Target, the DUF3052 domain-containing protein from the Terrabacteria group: MADAWKKLMLHKAKRPLALNVPGGDYEKLLGSLPEGSVVETEPTGENGAYDFVHLFVTSVAELEEKGPLALAAIQHDGVLWFSYPKKTSKIKTDINRDAGWKIVRAAGYEAVTQVAIDETWSALRFRPASAIPTLTRSFTND

Starting binder: QEEVEELLKEFESLFERFAKEIRRLRRRSRGRSGGAKEKIEKASELLHAAYQDYYGAVAARLKGSSSSKERKDLRKIKELVRKIRREIEELQQ

Structure prediction before any mutation:
């Protein structure tokens, strides 16, 4: 199995932030972290201070409540992930790959990549639309 | 305070209208000069910055933080709104 943190590009992050992590332990959720990684769990400093932000949500309501923390914290075209429950999980949700992202898209972002973290959680990467050479409606799993 | 809450609601509504108008202008600018496209993208970049400062203000309220950062973010947002409005108005004429 490929390490989850590689799929998330966490090894490239200088100041990563993980928000609302299931169980409260990001390393446990991912199985491991890159050597020397220190992942913060509460944002500090000015807007845009983090080059990697990963927020976990289970509903649109939770995304609207907590999304502002992630969107304020992420630097321009930093690595921005939102995780939501997979359809095959036991967790009820109104979010999927194509639905629920109004506040993220309103802020000028578009989804570019989806990866699976485990049997429960998907992660969807967003980038500023201006930073994407070609916009697409869907992703490839290459 | 309630005054800040009302202002944030007004910004959110205004940002949604700006986003819709920018999308409309992009569709209408297809095949037009590069000057119009540059102003549209500038408006989009300004709106992105405004959203970040807005979310910064919202996040500060969620944490129960001091009003100093909140006030700084609100001032930045007001200036960005003026710039966005100007870019959009120039494109509509």
């Amino acid at each position: 199995m490929a390490d989850a943190w590689k799929k998330l590009m966490l090894h490239k992050a200088k100041r990563p932030l993980a928000l609302n992590v299931p169980g409260g332990d990001y390393e446990k959720l991912l199985g491991s972290l890159p050597e020397g990684s220190v992942v913060e769990t509460e944002p500090t400093g000015e807007n845009g201070a983090y080059d990697f932000v990963h927020l976990f949500v289970t509903s649109v309501a939770e995304l609207e409540e907590k999304g502002p923390l992630a969107l304020a914290a992420i630097q321009h075209d930093g690595v921005l992930w939102f995780s939501y429950p997979k359809k095959t999980s036991k967790i009820k949700t109104d979010i999927n790959r194509d639905a629920g992202w109004k506040i993220v898209r309103a802020a000028g972002y578009e989804a570019v990549t989806q990866v699976a973290i485990d049997e429960t959680w998907s992660a969807l990467r967003f980038r500023p639309a201006s930073a994407i050479p070609t916009l697409t409606r869907s992703f490839t799993n290459d | 305070q309630e005054e800040v809450e009302e202002l944030l609601k007004e910004f959110e509504s205004l940002f949604e209208r700006f986003a819709k108008e920018i999308r409309r202008l992009r569709r209408r600018s297809r095949g037009r000069s590069g000057g119009a496209k540059e102003k549209i993208e500038k408006a989009s970049e300004l709106l992105h910055a405004a959203y970040q400062d807005y979310y910064g203000a919202v996040a500060a309220r969620l944490k129960g933080s001091s009003s100093s950062k909140e006030r700084k973010d609100l001032r930045k947002i007001k200036e960005l709104v003026r710039k966005i409005r100007r870019e959009i108005e120039e494109l509509q004429q």

The target–binder complexes were modeled, and every binding outcome is a prediction drawn from them, not a measurement.

## Mutant 1: V58I, D73P

V58I and D73P together lowered predicted affinity. In the starting binder, V58 packed against target P68 and D73 hydrogen-bonded to target N47, but the mutant could not be placed reliably. Proline cannot make that bond and may have distorted the third helix, though the swaps were not separated. The starting binder remained the reference.

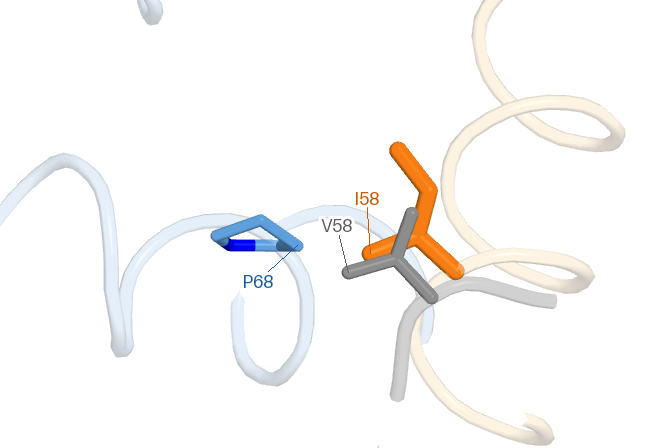
V58I beside target P68, with the old side chain in gray, the new one in orange and the target's residue in blue. The close-ups each come from a single predicted structure, whose polar contacts are dashed; the description keeps to bonds found in a majority of the models.

## Mutant 2: Y51W

With Y51W, predicted affinity was higher. On the binder's second helix, tyrosine had rested on target A106 and A107. Tryptophan kept that packing and added a hydrogen bond to the A106 backbone. Its broad ring probably suited these small alanines while supplying an NH donor. This mutant became the reference.

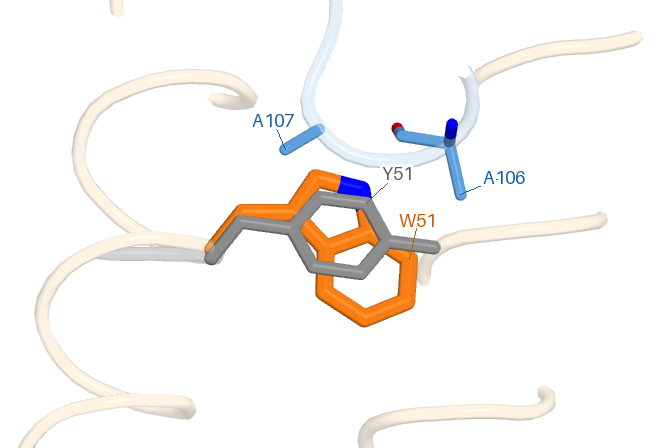
Y51W with target A106 and A107.

## Mutant 3: Y55F

Y55F raised predicted affinity. One helical turn beyond W51, tyrosine had packed on target P68 and L71 and hydrogen-bonded to the backbone of target I103. Phenylalanine gave up the bond but extended the packing to A72, I103 and A107. Losing the hydroxyl apparently let the ring settle better into this nonpolar patch, and F55 was carried forward.

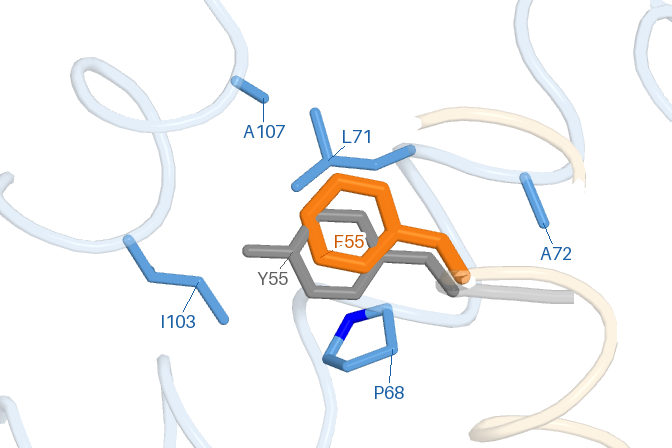
Y55F with target P68, L71, A72, I103 and A107.

## Mutant 4: F55E

Predicted affinity was far lower with F55E, which was discarded. Where phenylalanine had covered the target's nonpolar patch around L71 and I103, glutamate yielded no dependable binding geometry. Burying a carboxylate among hydrocarbon side chains would likely be costly.

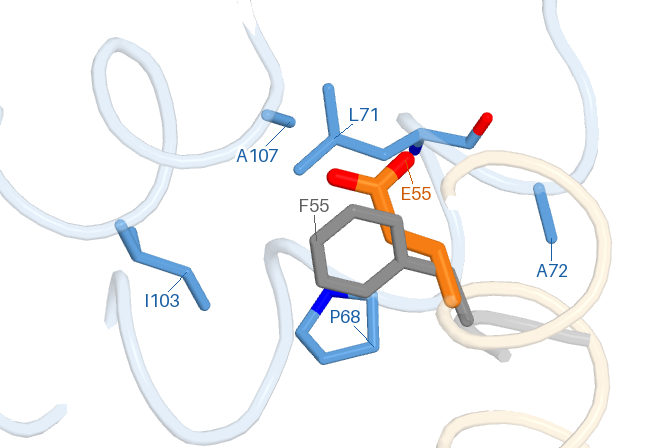
F55E laid onto the earlier design's pose, with target P68, L71, A72, I103 and A107.

## Mutant 5: F55Y, D73W

Combining F55Y with D73W gave much lower predicted affinity, and neither was kept. In the reference, F55 filled the nonpolar patch and D73 only grazed target N47; the mutant's placement was uncertain. Because mutant 2 had accommodated Y55 and differed only at position 73, the bulky tryptophan probably contributed to the loss.

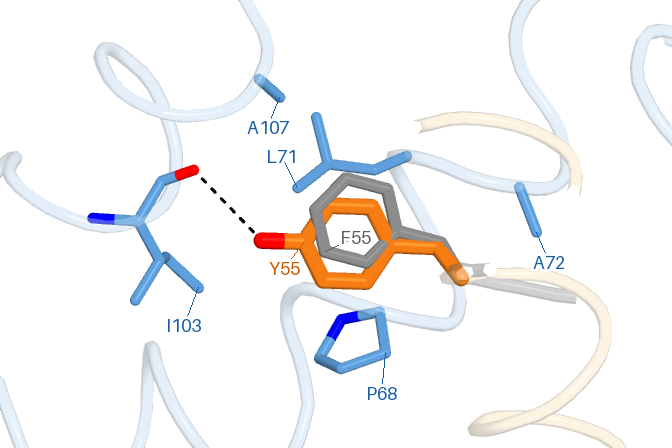
F55Y with target P68, L71, A72, I103 and A107.

## Mutant 6: F55L, D73E

F55L with D73E sharply lowered predicted affinity, leaving the reference unchanged. No reliable complex emerged. Leucine is nonpolar but lacks the flat ring that had reached from target P68 to A107, while glutamate lengthened the side chain beside target N47. Either swap could have mattered.

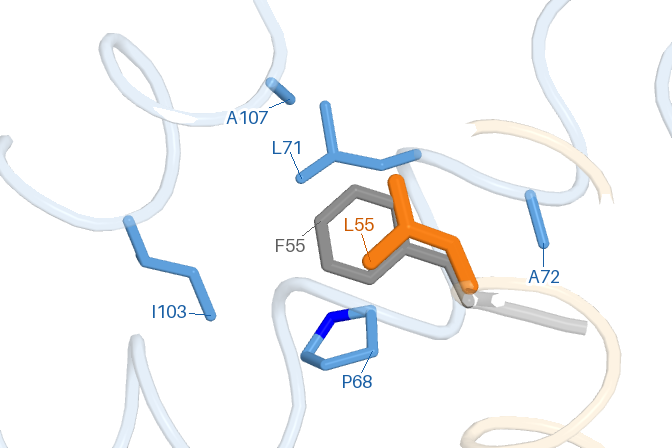
F55L with target P68, L71, A72, I103 and A107.

## Mutant 7: H48V, L62M

H48V and L62M gave higher predicted affinity, and both entered the reference. Histidine had packed on target Y109 and P128, whereas valine sat against G108 and Y109. Methionine, like leucine before it, only brushed target E65, and binder E45 gained contact with target H76. A compact nonpolar group may have fitted better beside Y109, but neither swap was tested alone.

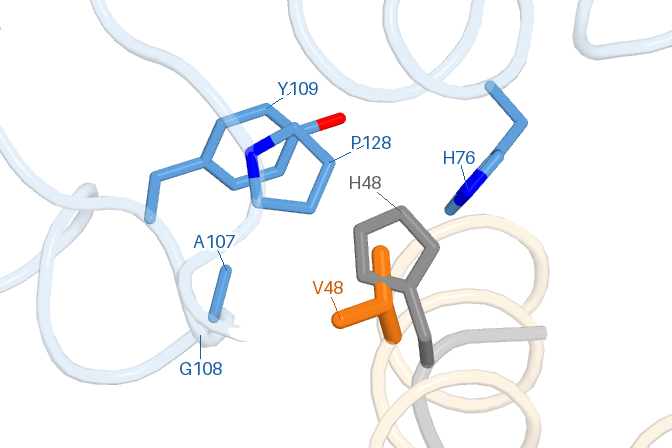
H48V with target H76, A107, G108, Y109 and P128.

## Mutant 8: F55M

Under F55M, predicted affinity fell steeply, so phenylalanine stayed. Its packing on target P68, L71, I103 and A107 gave way to an uncertain arrangement. Methionine is hydrophobic and similar in size, which suggested that the patch also needed a rigid, flat shape.

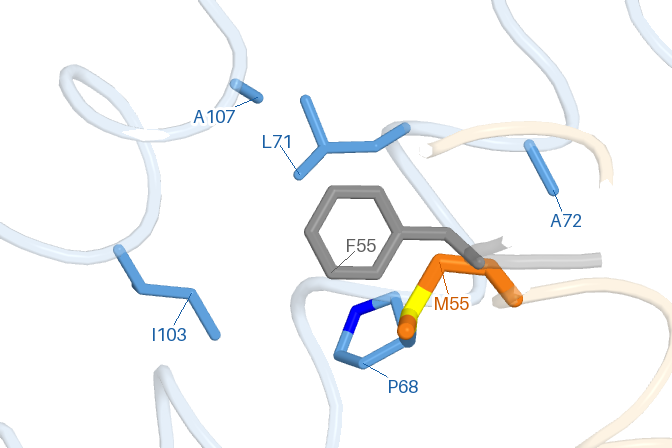
F55M with target P68, L71, A72, I103 and A107.

## Mutant 9: S44N

S44N left predicted affinity about the same and was not adopted. Serine had grazed target S130, while asparagine hydrogen-bonded to the backbone of target G108. Binder A19 also gained contact with target A106. However, binder F55 lost target I103 and A107, and binder V58 lost target P68, so gains and losses may have canceled.

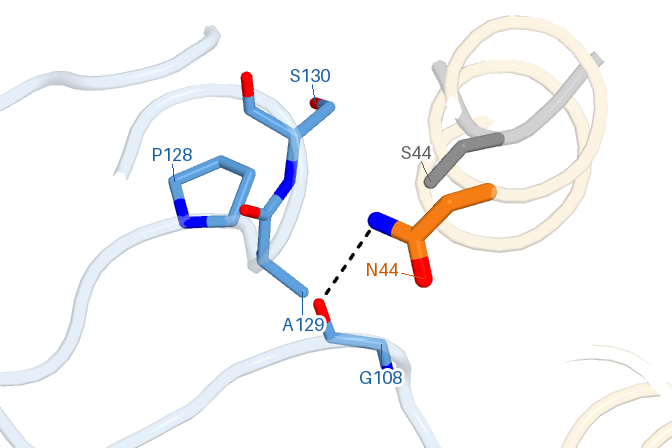
S44N with target G108, P128, A129 and S130.

## Mutant 10: F55I

Predicted affinity was much lower for F55I, and the reference stood. The model no longer settled on a trustworthy complex. Short, branched isoleucine probably could not cover target P68, L71, I103 and A107 as the ring had.

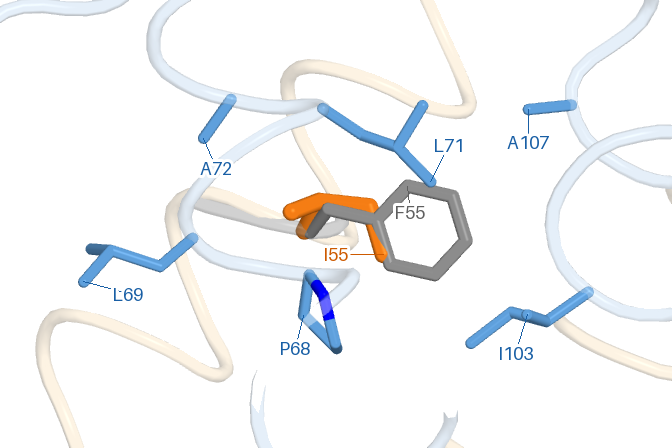
F55I with target P68, L69, L71, A72, I103 and A107.

## Mutant 11: Q52H, V58N

The pair Q52H and V58N brought a large drop in predicted affinity and was set aside. Glutamine had packed on target N47 and A72 and hydrogen-bonded to the backbone of L71, A72 and I74, while valine had rested on target P68. The mutant's binding mode was unresolved. Histidine may have lacked the amide's geometry, and asparagine may have been too polar for P68; their shares were unknown.

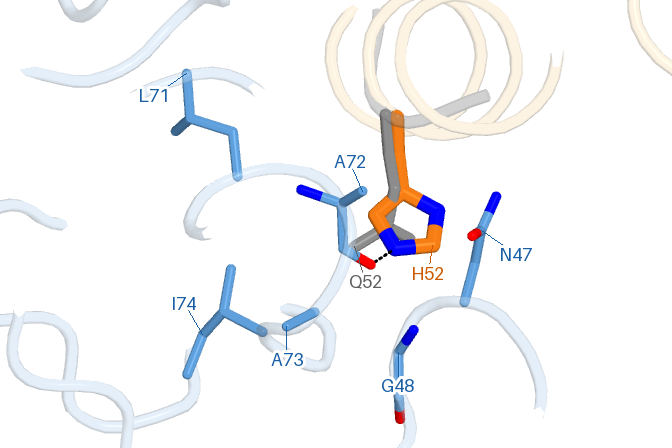
Q52H with target N47, G48, L71, A72, A73 and I74.

## Mutant 12: D73F

D73F lowered predicted affinity, so aspartate was retained. It had hydrogen-bonded to target N47 in the reference, but phenylalanine made no lasting target contact. Binder K69 also lost its bond to N47, and binder V58 and A59 came away from target P68 and L69. The polar link from the third helix seemed to help seat the neighboring helix too.

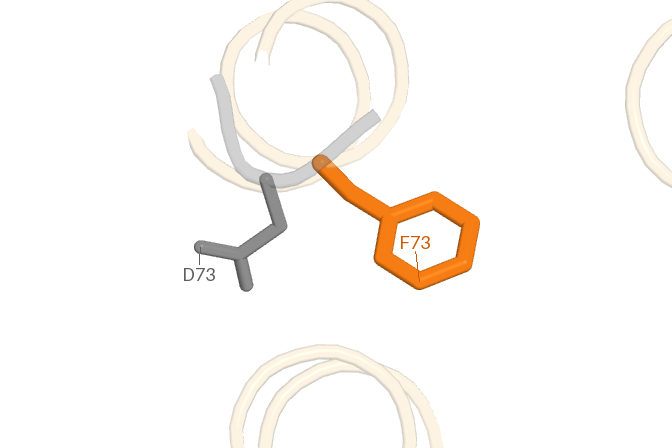
D73F with the old binder laid onto the new pose and no target residue near enough to draw.

## Mutant 13: S44M, K63L

Predicted affinity was higher with S44M and K63L, making this the new reference. Serine had only skimmed target S130, whereas methionine packed on A129 and S130. Leucine turned lysine's faint contact with target P43 and L69 into packing, and binder M62 now rested on L69 too. Nonpolar side chains plausibly extended the interface at both ends.

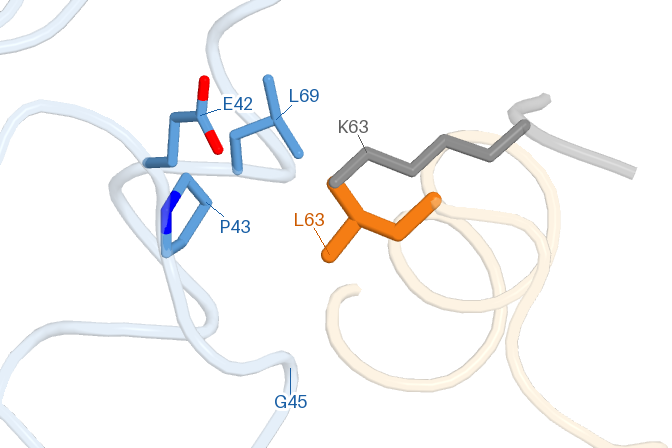
K63L with target E42, P43, G45 and L69.

## Mutant 14: M44S, V58L, M62K

M44S, V58L and M62K together gave lower predicted affinity, and none was kept. Serine surrendered the packing on target A129 and S130, and leucine did not hold valine's contact with target P68. Lysine traded packing on target L69 for a salt bridge with target E65. Binder F55, A59 and L63 also lost target A72, L69 and P43, respectively. The charge pair apparently could not repay so much lost packing.

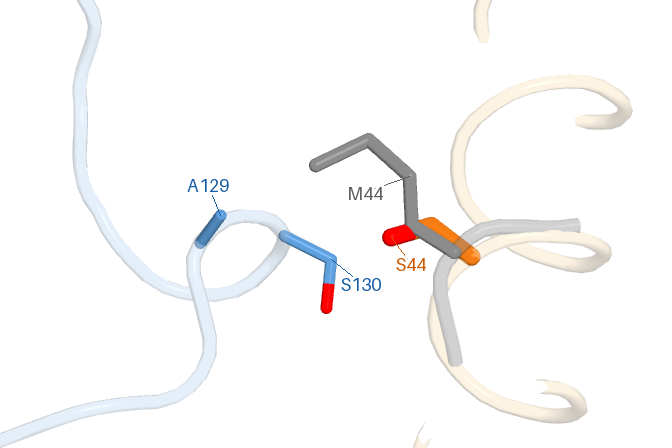
M44S with target A129 and S130.

## Mutant 15: E41K, V58I, E87T

With E41K, V58I and E87T, predicted affinity rose, and all were carried forward. Position 41 still only brushed target S130, isoleucine packed on target P68 as valine had, and position 87 still lacked steady target contact. Binder F55 lost target A72. These contacts did not explain the gain. Isoleucine was tolerated here, however, which pointed toward D73P as the difficulty in mutant 1.

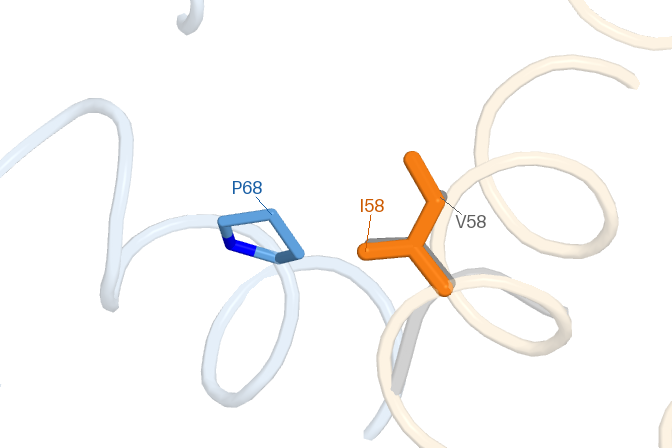
V58I with target P68.

## Mutant 16: E5R

E5R made little difference to predicted affinity and was not retained. Neither glutamate nor arginine, on the binder's first helix, made steady contact with the target, which probably explained why reversing the charge mattered so little. Binder F55 regained target A72 without evident benefit.

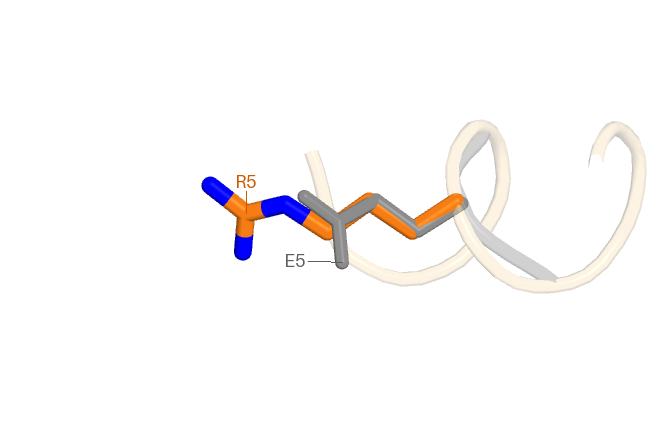
E5R, with no target residue close enough to be shown.

## Mutant 17: F55R

F55R left predicted affinity far lower, and the reference was unchanged. Phenylalanine had packed on target P68, L71, I103 and A107, but the arginine mutant could not be positioned with confidence. A long, charged side chain seemed as poorly suited to this patch as glutamate.

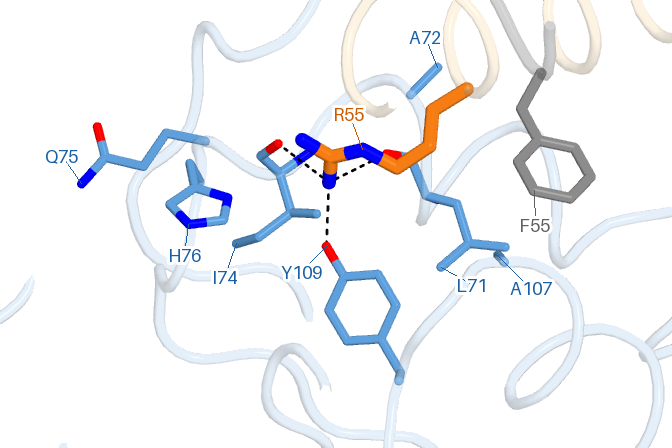
F55R with target L71, A72, I74, Q75, H76, A107 and Y109.

## Final design and target preferences

Mutant 15 was the best design overall, with a confidently modeled interface and far higher predicted affinity than the starting binder.

Final binder: QEEVEELLKEFESLFERFAKEIRRLRRRSRGRSGGAKEKIKKAMELLVAAWQDYFGAIAARMLGSSSSKERKDLRKIKELVRKIRRTIEELQQ

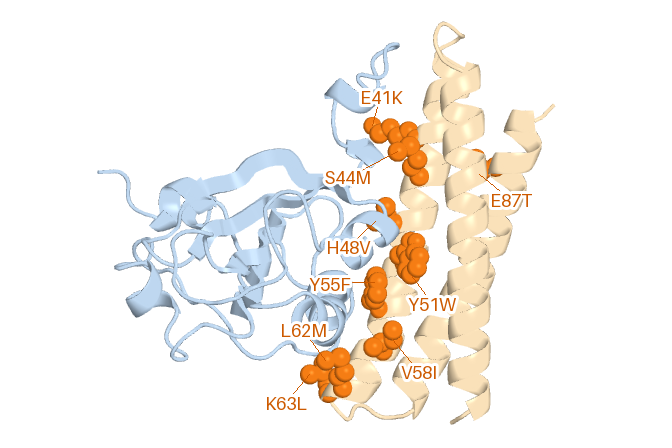
The final complex, with the target in pale blue, the binder in pale orange and side chains that differ from the start as orange spheres.

The predictions favored an aromatic center on the binder's second helix: W51 over target A106 and A107, bonded to the A106 backbone, and F55 against target P68, L71, I103 and A107. Phenylalanine outperformed tyrosine at 55, while every nonaromatic replacement, charged or hydrophobic, came with a large predicted loss.

Around that center, they favored nonpolar side chains, although these were introduced in combinations. Binder M44 lay on target A129 and S130, V48 on G108 and Y109, I58 on P68, A59 and M62 on L69, and L63 on P43 and L69. Valine also served at 58, whereas mutants with leucine or asparagine there fared worse.

The favored designs also kept their polar anchors: binder Q52 bonded to the target backbone at L71, A72 and I74, and binder D53, K69 and D73 to target N47, with K69 also reaching the G45 backbone. The predictions argued against replacing D73 with an aromatic residue, losing the ring at 55, or giving up packing for an added hydrogen bond or salt bridge.